# Side-chain replacements in a nanobody designed against DivIB

The target was the POTRA domain of cell division protein DivIB from *Bacillus cytotoxicus*.

Target sequence: SNIKKISVFGNHYMTDEQVMEKSGITYKTSYFRVTARQAEENLKKQIEIKSVDVKKRFPNKIDIHIEEY

Starting nanobody, numbered sequentially along the chain: EVQLLESGGGEVQPGGSLRLSCAASGFTDDDIKMSWYRQAPGKQREWVSTISNGDRSEYAESVKGRFTISRDNAKNTLYLQMSSLRAEDTAVYYCAAKESLELYERTLPNDPFLYWGQGTLVTVKP

Structure prediction before any mutation:
């Protein structure tokens, strides 16, 4: 099943859409193939992001928690 | 249709307290984050506090320990309890809310908060 919902937390100046874009997750991403670590690695490359924790929520949801500088 | 309506602003002396409320309606998503922002005259809008599902709360450093955000999900009402108020807290305070991104077609364009209230003025007399 593809990812249907992304909840983003801790982004007070970046938009949810910017965070999703930088994570690499799209509406075509398979829930069972995506890994939280891969999304976290993509997000850690962003200079605005101090820390990140990504959790998969069965069956088709991703929660992204970040801390901005 | 989503609507946010703030109330509770007013004048207060330094060291005083106020409680702001934001009545919310029209949301269908149960993963809503809600926030308070403020804007003082001549300054950029500043993030104050956010509460998300599970009552996880975050605060800007300038208000930590003085302000408490809370939410009554049964009433769809967001609160900001402000105490130990200072002159620099004078601003228009805005309630804001954002639903989770829905990916079945496209993500919505951008803004960290899709919905905003009208604002309520808090004045701390010097």
């Amino acid at each position: 099943s593809n990812i249907k919902k992304i909840s983003v937390f801790g982004n007070h100046y970046m938009t949810d859409e910017q965070v999703m874009e930088k994570s690499g997750i799209t509406y075509k991403t398979s829930y069972f193939r995506v890994t939280a670590r891969q999304a976290e690695e993509n997000l850690k490359k962003q200079i605005e992001i101090k820390s990140v924790d990504v959790k998969k929520r069965f069956p088709n949801k991703i929660d992204i928690h970040i801390e901005e500088y | 249709e989503v609507q946010l309506l703030e109330s509770g602003g007013g004048e207060v002396q330094p060291g005083g307290s106020l409680r702001l409320s934001c009545a919310a309606s029209g949301f269908t998503d149960d993963d809503i984050k809600m926030s308070w922002y403020r804007q003082a005259p001549g300054k950029q809008r500043e993030w104050v506090s956010t509460i998300s599902n599970g009552d996880r709360s975050e605060y800007a450093e300038s208000v930590k320990g003085r302000f408490t955000i809370s939410r009554d999900n049964a009433k769809n009402t967001l609160y900001l309890q402000m105490s130990s108020l200072r002159a620099e807290d004078t601003a228009v305070y805005y309630c804001a809310a954002k639903e989770s991104l829905e990916l079945y077609e496209r993500t919505l364009p951008n803004d960290p908060f899709l919905y905003w209230g009208q604002g309520t003025l808090v004045t701390v007399k010097p």

All structures were predicted, and each effect came from comparing computed interfaces rather than from measurement.

## 1. Arg56→Asn + Pro112→His

In the starting binder, Arg56 in CDR2 hydrogen-bonded to target His65, and Pro112 in CDR3 rested against target Thr15. The predicted result of replacing both was enhanced binding, and the mutant became the incumbent. Neither new residue held a steady contact, and framework hydrogen bonds to target His12 and Tyr13 disappeared, so the contacts did not explain the gain.

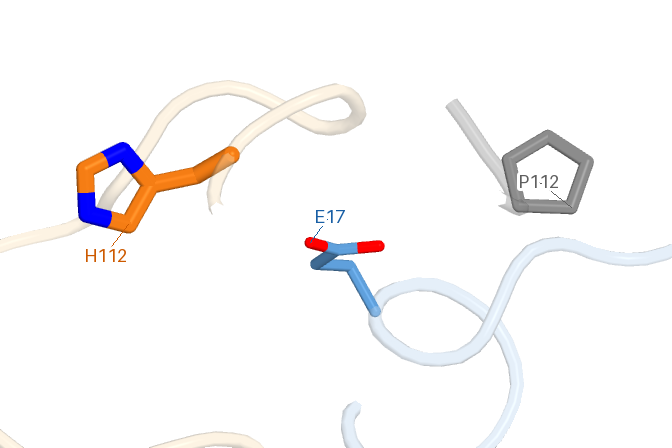
Pro112→His near target Glu17, with the old binder overlaid on the new pose (old side chain gray, new orange, target blue). In every panel, a dashed line is a polar contact in that particular model; some don't hold up in repeat predictions, and the text doesn't count them.

## 2. Asn56→Leu

Binder Asn56 had no stable partner on the target. Given leucine there, the binder was expected to bind better, and the replacement was kept. Leu56 lay against target Phe9, as did binder Thr50 and Glu58, suggesting a benefit from covering that aromatic ring with nonpolar surface.

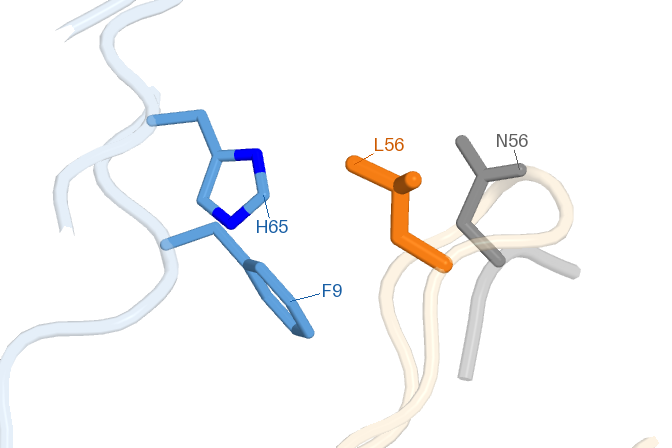
Asn56→Leu with target Phe9 and His65.

## 3. Leu101→Ile

In CDR3, Leu101 formed a backbone hydrogen bond with target Ile6 and touched target Asp16, Glu17 and Met20. Isoleucine improved predicted binding and was carried forward. It kept the same partners, while target Met20 exchanged contact with binder Leu103 for binder Pro109. The β-branched side chain may have favored the extended backbone needed to pair with a strand.

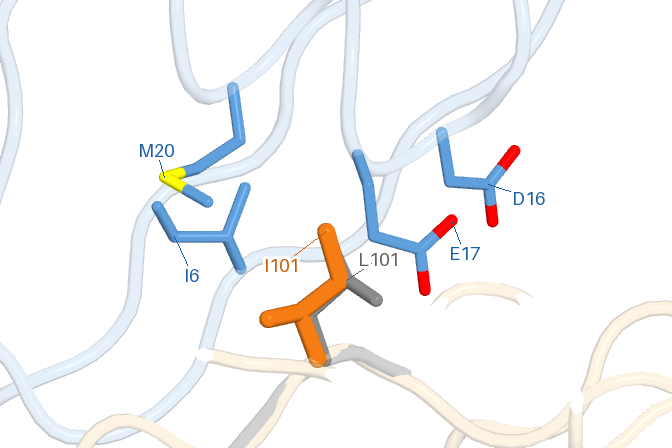
Leu101→Ile with target Ile6, Asp16, Glu17 and Met20.

## 4. Thr107→Leu

Thr107 in CDR3 made no lasting target contact. A slight impairment of modelled binding followed its replacement, and the incumbent stood. Leu107 reached target Tyr27, but binder Glu105 lost that ring, so the new contact may merely have displaced an existing one.

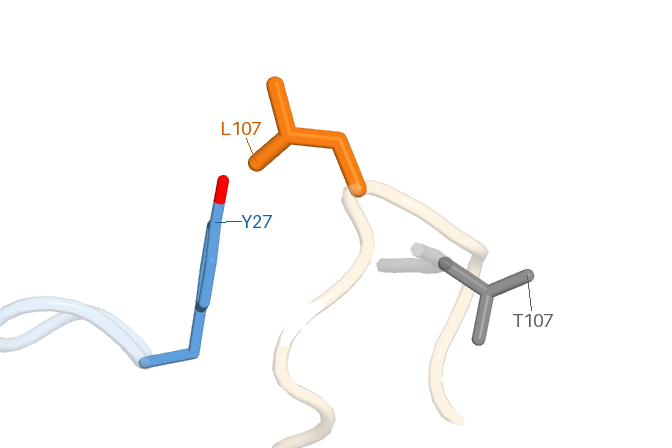
Thr107→Leu with target Tyr27.

## 5. Asn110→Gly + Leu114→Ile

Within CDR3, Asn110 grazed target Glu17 and Leu114 had no steady partner. With both replaced, the binder was predicted to bind about as well, and the mutant was set aside. Gly110 still brushed target Glu17 and Ile114 remained unengaged, consistent with both positions being peripheral.

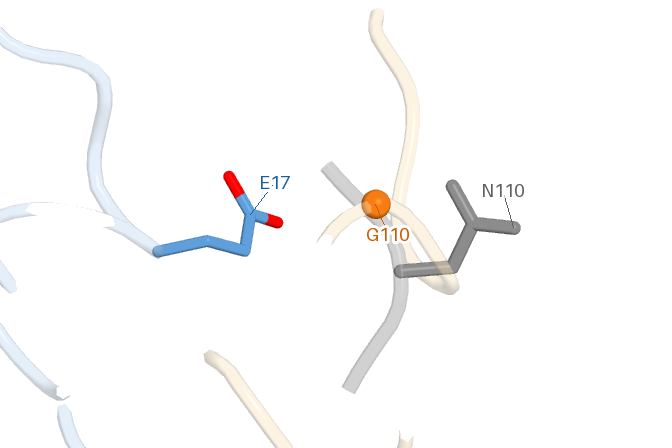
Asn110→Gly with target Glu17.

## 6. Ser52→Leu + Glu58→Asp + Thr107→Leu

In CDR2, Ser52 touched target Phe9 and Glu58 touched target Phe9 and Gly10, while binder Thr107 was unengaged. The three replacements weakened computed binding and were not kept. Leu52 and Asp58 both met target Phe9, Asp58 hydrogen-bonded to target His12, and Leu107 found no partner. Binder Thr50 lost contact with target Phe9, perhaps through crowding, but no single replacement could be blamed.

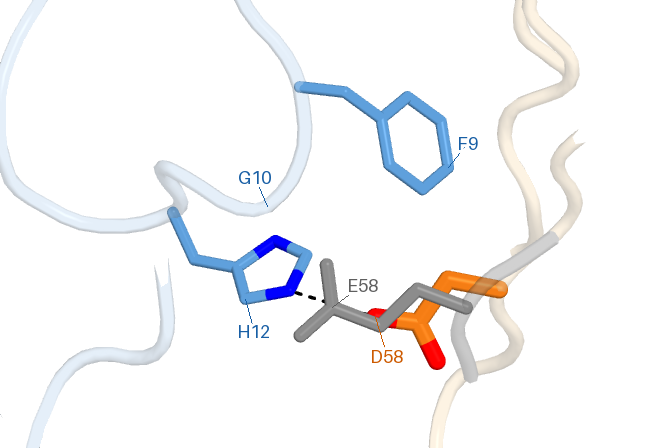
Glu58→Asp with target Phe9, Gly10 and His12.

## 7. Glu105→Gly + Asn110→Gly + Asp111→Arg

Binder Glu105 lay against target Tyr27, while binder Asn110 grazed target Glu17 and binder Asp111 held a like charge near it. Predicted binding was greatly impaired in the mutant, leaving the incumbent in place. None of the new residues held a contact, the pose shifted, and binder Asp31 lost its salt bridges to target Arg57 and Lys61. Two glycines may have loosened CDR3 enough to outweigh any relief of repulsion.

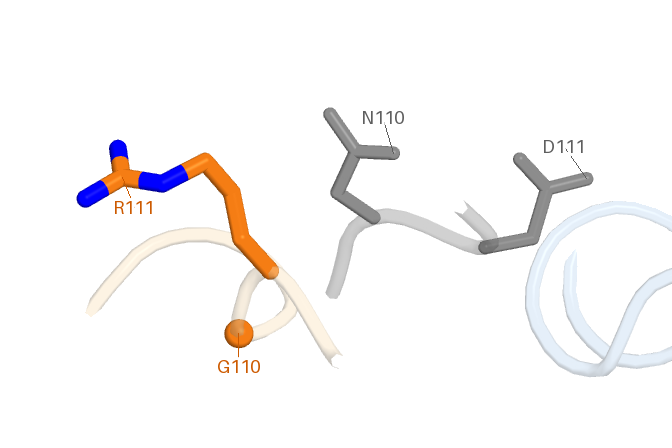
Asp111→Arg + Asn110→Gly, with the old binder overlaid on the new pose and no target residue near enough to draw.

## 8. Glu58→Asp + Glu102→Asp + Arg106→Leu + Thr107→Leu

Binder Glu58 contacted target Phe9 and Gly10, binder Glu102 skimmed target Lys4 and Lys5, and binder Arg106 and Thr107 lacked stable partners. Given all four replacements, the binder was expected to bind slightly better, and it became the incumbent.

Asp102 formed salt bridges with both lysines, Leu106 settled against target Met20, and binder Tyr104 gained target Lys4 and Tyr27. Asp58 and Leu107 made only glancing contacts. Charge pairing and methionine burial were plausible contributors, although neither was isolated.

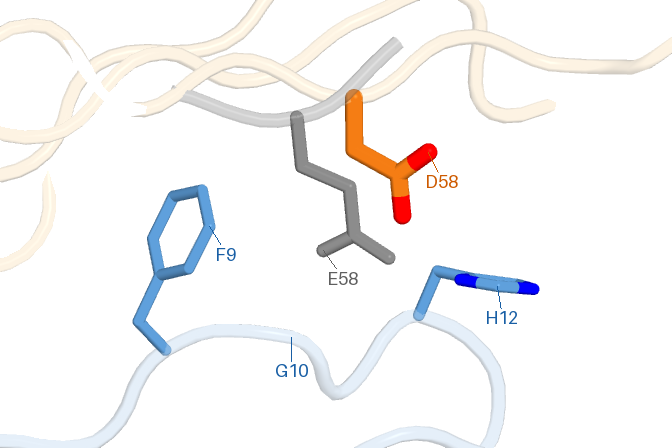
Glu58→Asp with target Phe9, Gly10 and His12.

## 9. Leu108→Arg

Leu108 in CDR3 had no persistent target contact. Arginine had essentially no effect on predicted binding and was not adopted. It too found no partner, suggesting a position facing away from the target, although binder Leu103 and Tyr104 lost some contacts.

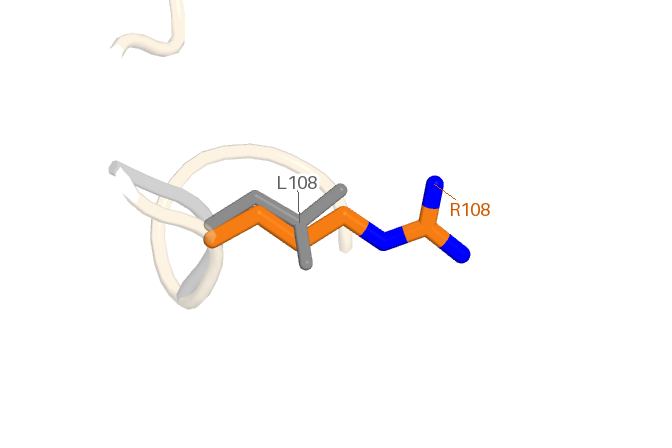
Leu108→Arg, with no target residue near enough to draw.

## 10. Ser100→Glu

Ser100 in CDR3 rested against target Ser7. Its replacement brought no net change in modelled binding, and the incumbent remained. Glu100 touched target Lys5, hydrogen-bonded to target Ser7 and formed a salt bridge with target Lys61. The cost of desolvating a carboxylate, or the loss of the bridge from binder Asp31 to target Arg57, may have cancelled these gains.

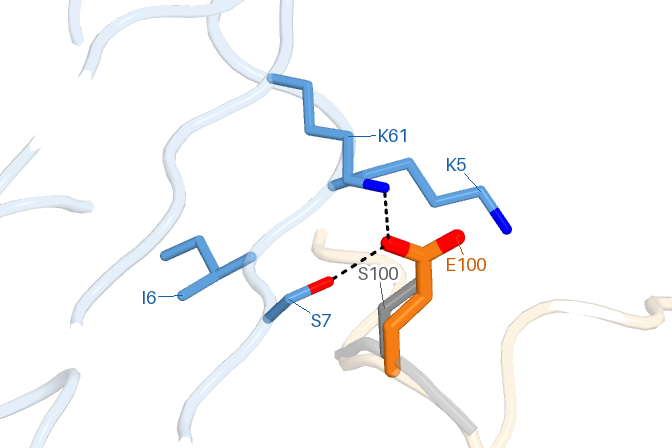
Ser100→Glu with target Lys5, Ile6, Ser7 and Lys61.

## 11. Lys33→Tyr + Asp58→Tyr + Tyr104→Glu

Lys33 in CDR1 hydrogen-bonded to the target's Val8 backbone and Asn11, and formed a salt bridge with its Asp16. Binder Asp58 brushed target Phe9 and His12, while binder Tyr104 lay against target Lys4 and Tyr27. With these replacements, the binder was predicted to bind far worse, and the mutant was discarded. It could not be placed reliably on the target, so its contacts were unknown. Loss of the lysine's polar network was a likely cause, though inseparable from the other changes.

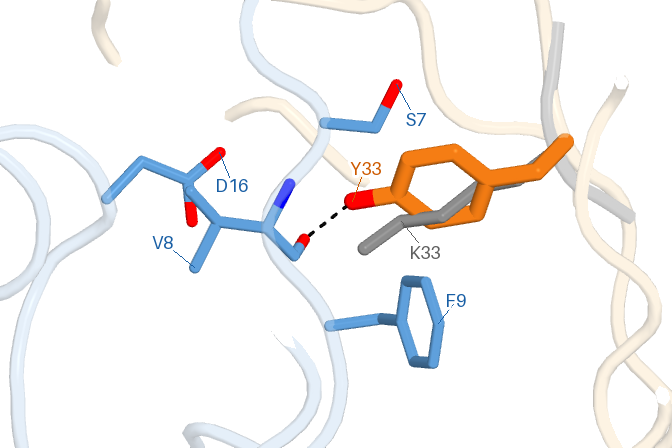
Lys33→Tyr with target Ser7, Val8, Phe9 and Asp16, the old binder overlaid on the new pose.

## 12. Ser52→Leu + Ser100→Pro + Asp111→Pro

Binder Ser52 and Ser100 touched target Phe9 and Ser7, respectively, and binder Asp111 had no steady partner. The replacements improved computed binding, and all were carried forward. Leu52 stayed on target Phe9, Pro100 met target Lys5, and Pro111 remained unengaged. The prolines may have stiffened CDR3 in its bound shape. Leu52 had also appeared in the weaker mutant 6, so its own contribution was uncertain.

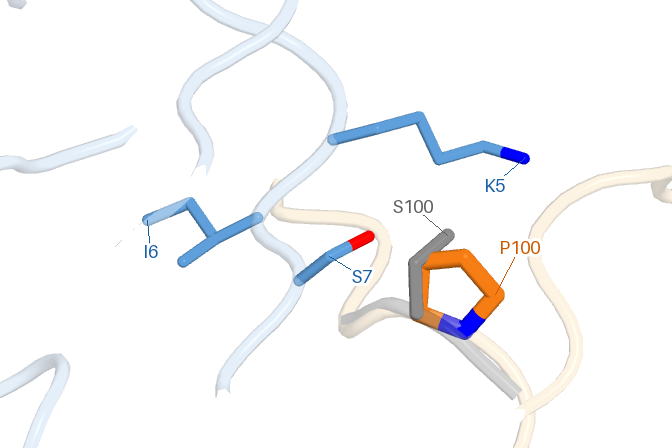
Ser100→Pro with target Lys5, Ile6 and Ser7.

## 13. Leu103→Gln + Leu107→Tyr + Phe113→Tyr

Binder Leu103 nestled among target Ile3, Lys4, Ile6, Met20, Thr26 and Tyr27, pairing its backbone with that of Lys4. Binder Leu107 now lay against target Tyr27, and binder Phe113 grazed target Glu17. A large predicted impairment followed the replacements, which were dropped. Gln103 kept only target Tyr27 and lost the backbone bond, Tyr107 hydrogen-bonded to the same tyrosine, and Tyr113 held no contact. A polar amide probably suited the largely hydrophobic patch poorly, although it was not tested alone.

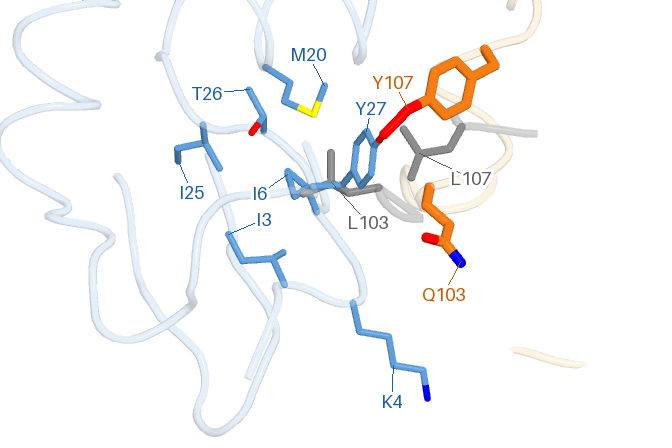
Leu103→Gln + Leu107→Tyr with target Ile3, Lys4, Ile6, Met20, Ile25, Thr26 and Tyr27.

## 14. Lys98→Arg

Lys98 in CDR3 formed salt bridges with target Asp16 and Glu17. Given arginine, the binder was expected to bind much as before, so lysine stayed. Arg98 made the same bridges, suggesting that either positive side chain could serve this acidic site.

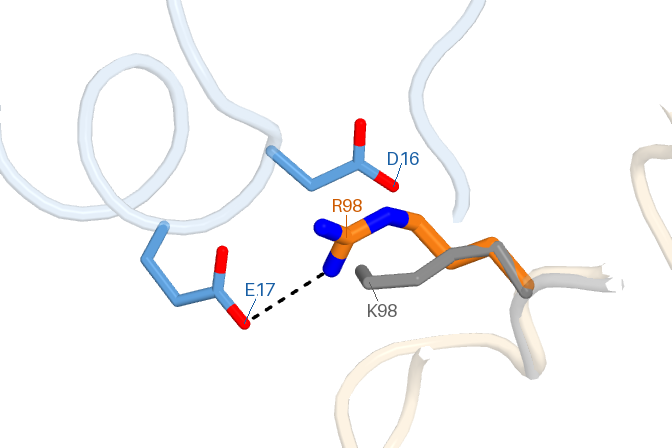
Lys98→Arg with target Asp16 and Glu17.

## 15. Leu52→Arg + Lys98→Leu + Asp102→Glu + Phe113→Pro

Binder Leu52 touched target Phe9, binder Lys98 bridged target Asp16 and Glu17, binder Asp102 bridged target Lys4, and binder Phe113 skimmed target Glu17. The replacements greatly weakened predicted binding and were rejected. Arg52 still met target Phe9, Leu98 scarcely reached target Asp16, Glu102 bridged target Lys5 instead, and Pro113 had no partner. Removing the charge at position 98 was a plausible cause, but binder Leu103 also lost contacts, and the effects could not be separated.

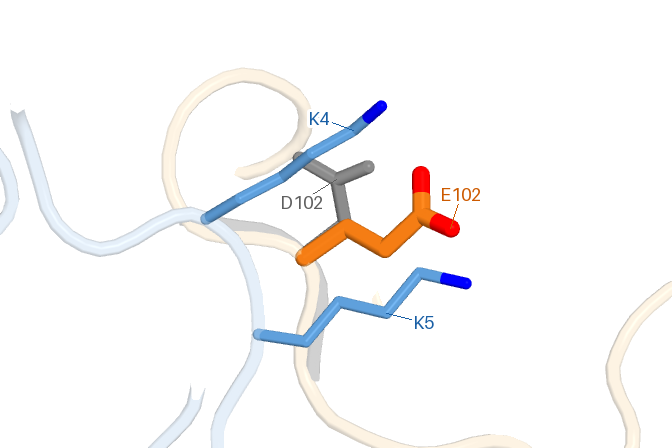
Asp102→Glu with target Lys4 and Lys5.

## The resulting design and the target's preferences

Mutant 12 was the best overall, with far better predicted binding than the start and a confidently modelled interface. It carried Ser52→Leu + Arg56→Leu + Glu58→Asp + Ser100→Pro + Leu101→Ile + Glu102→Asp + Arg106→Leu + Thr107→Leu + Asp111→Pro + Pro112→His.

Final sequence: EVQLLESGGGEVQPGGSLRLSCAASGFTDDDIKMSWYRQAPGKQREWVSTILNGDLSDYAESVKGRFTISRDNAKNTLYLQMSSLRAEDTAVYYCAAKEPIDLYELLLPNPHFLYWGQGTLVTVKP

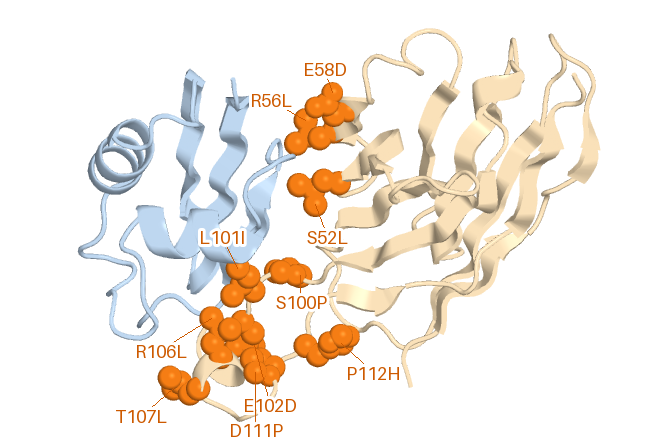
The whole final complex, with the target pale blue, the binder pale orange and side chains differing from the start as orange spheres.

The predictions favored a CDR3 that paired its backbone with target Lys4 and Ile6 and covered the surface around target Met20 and Tyr27 with aliphatic side chains, chiefly Ile101 and Leu103, supported by Leu106 and Leu107. They also favored nonpolar cover from CDR2 on target Phe9, most clearly leucine at binder position 56. Prolines at binder positions 100 and 111 were favored only as part of a combination.

Around these patches, the preferred binder matched the target's charges. Binder Lys33 and a lysine or arginine at 98 faced the target's acidic Asp16–Glu17 pair, while binder Asp29, Asp31 and Asp102 faced its Lys4, Lys5, Arg57 and Lys61. An added acid at binder position 100 brought no predicted gain. The models argued most strongly against combinations that removed the binder's positive charge at 33 or 98, made position 103 polar, or put several glycines into CDR3.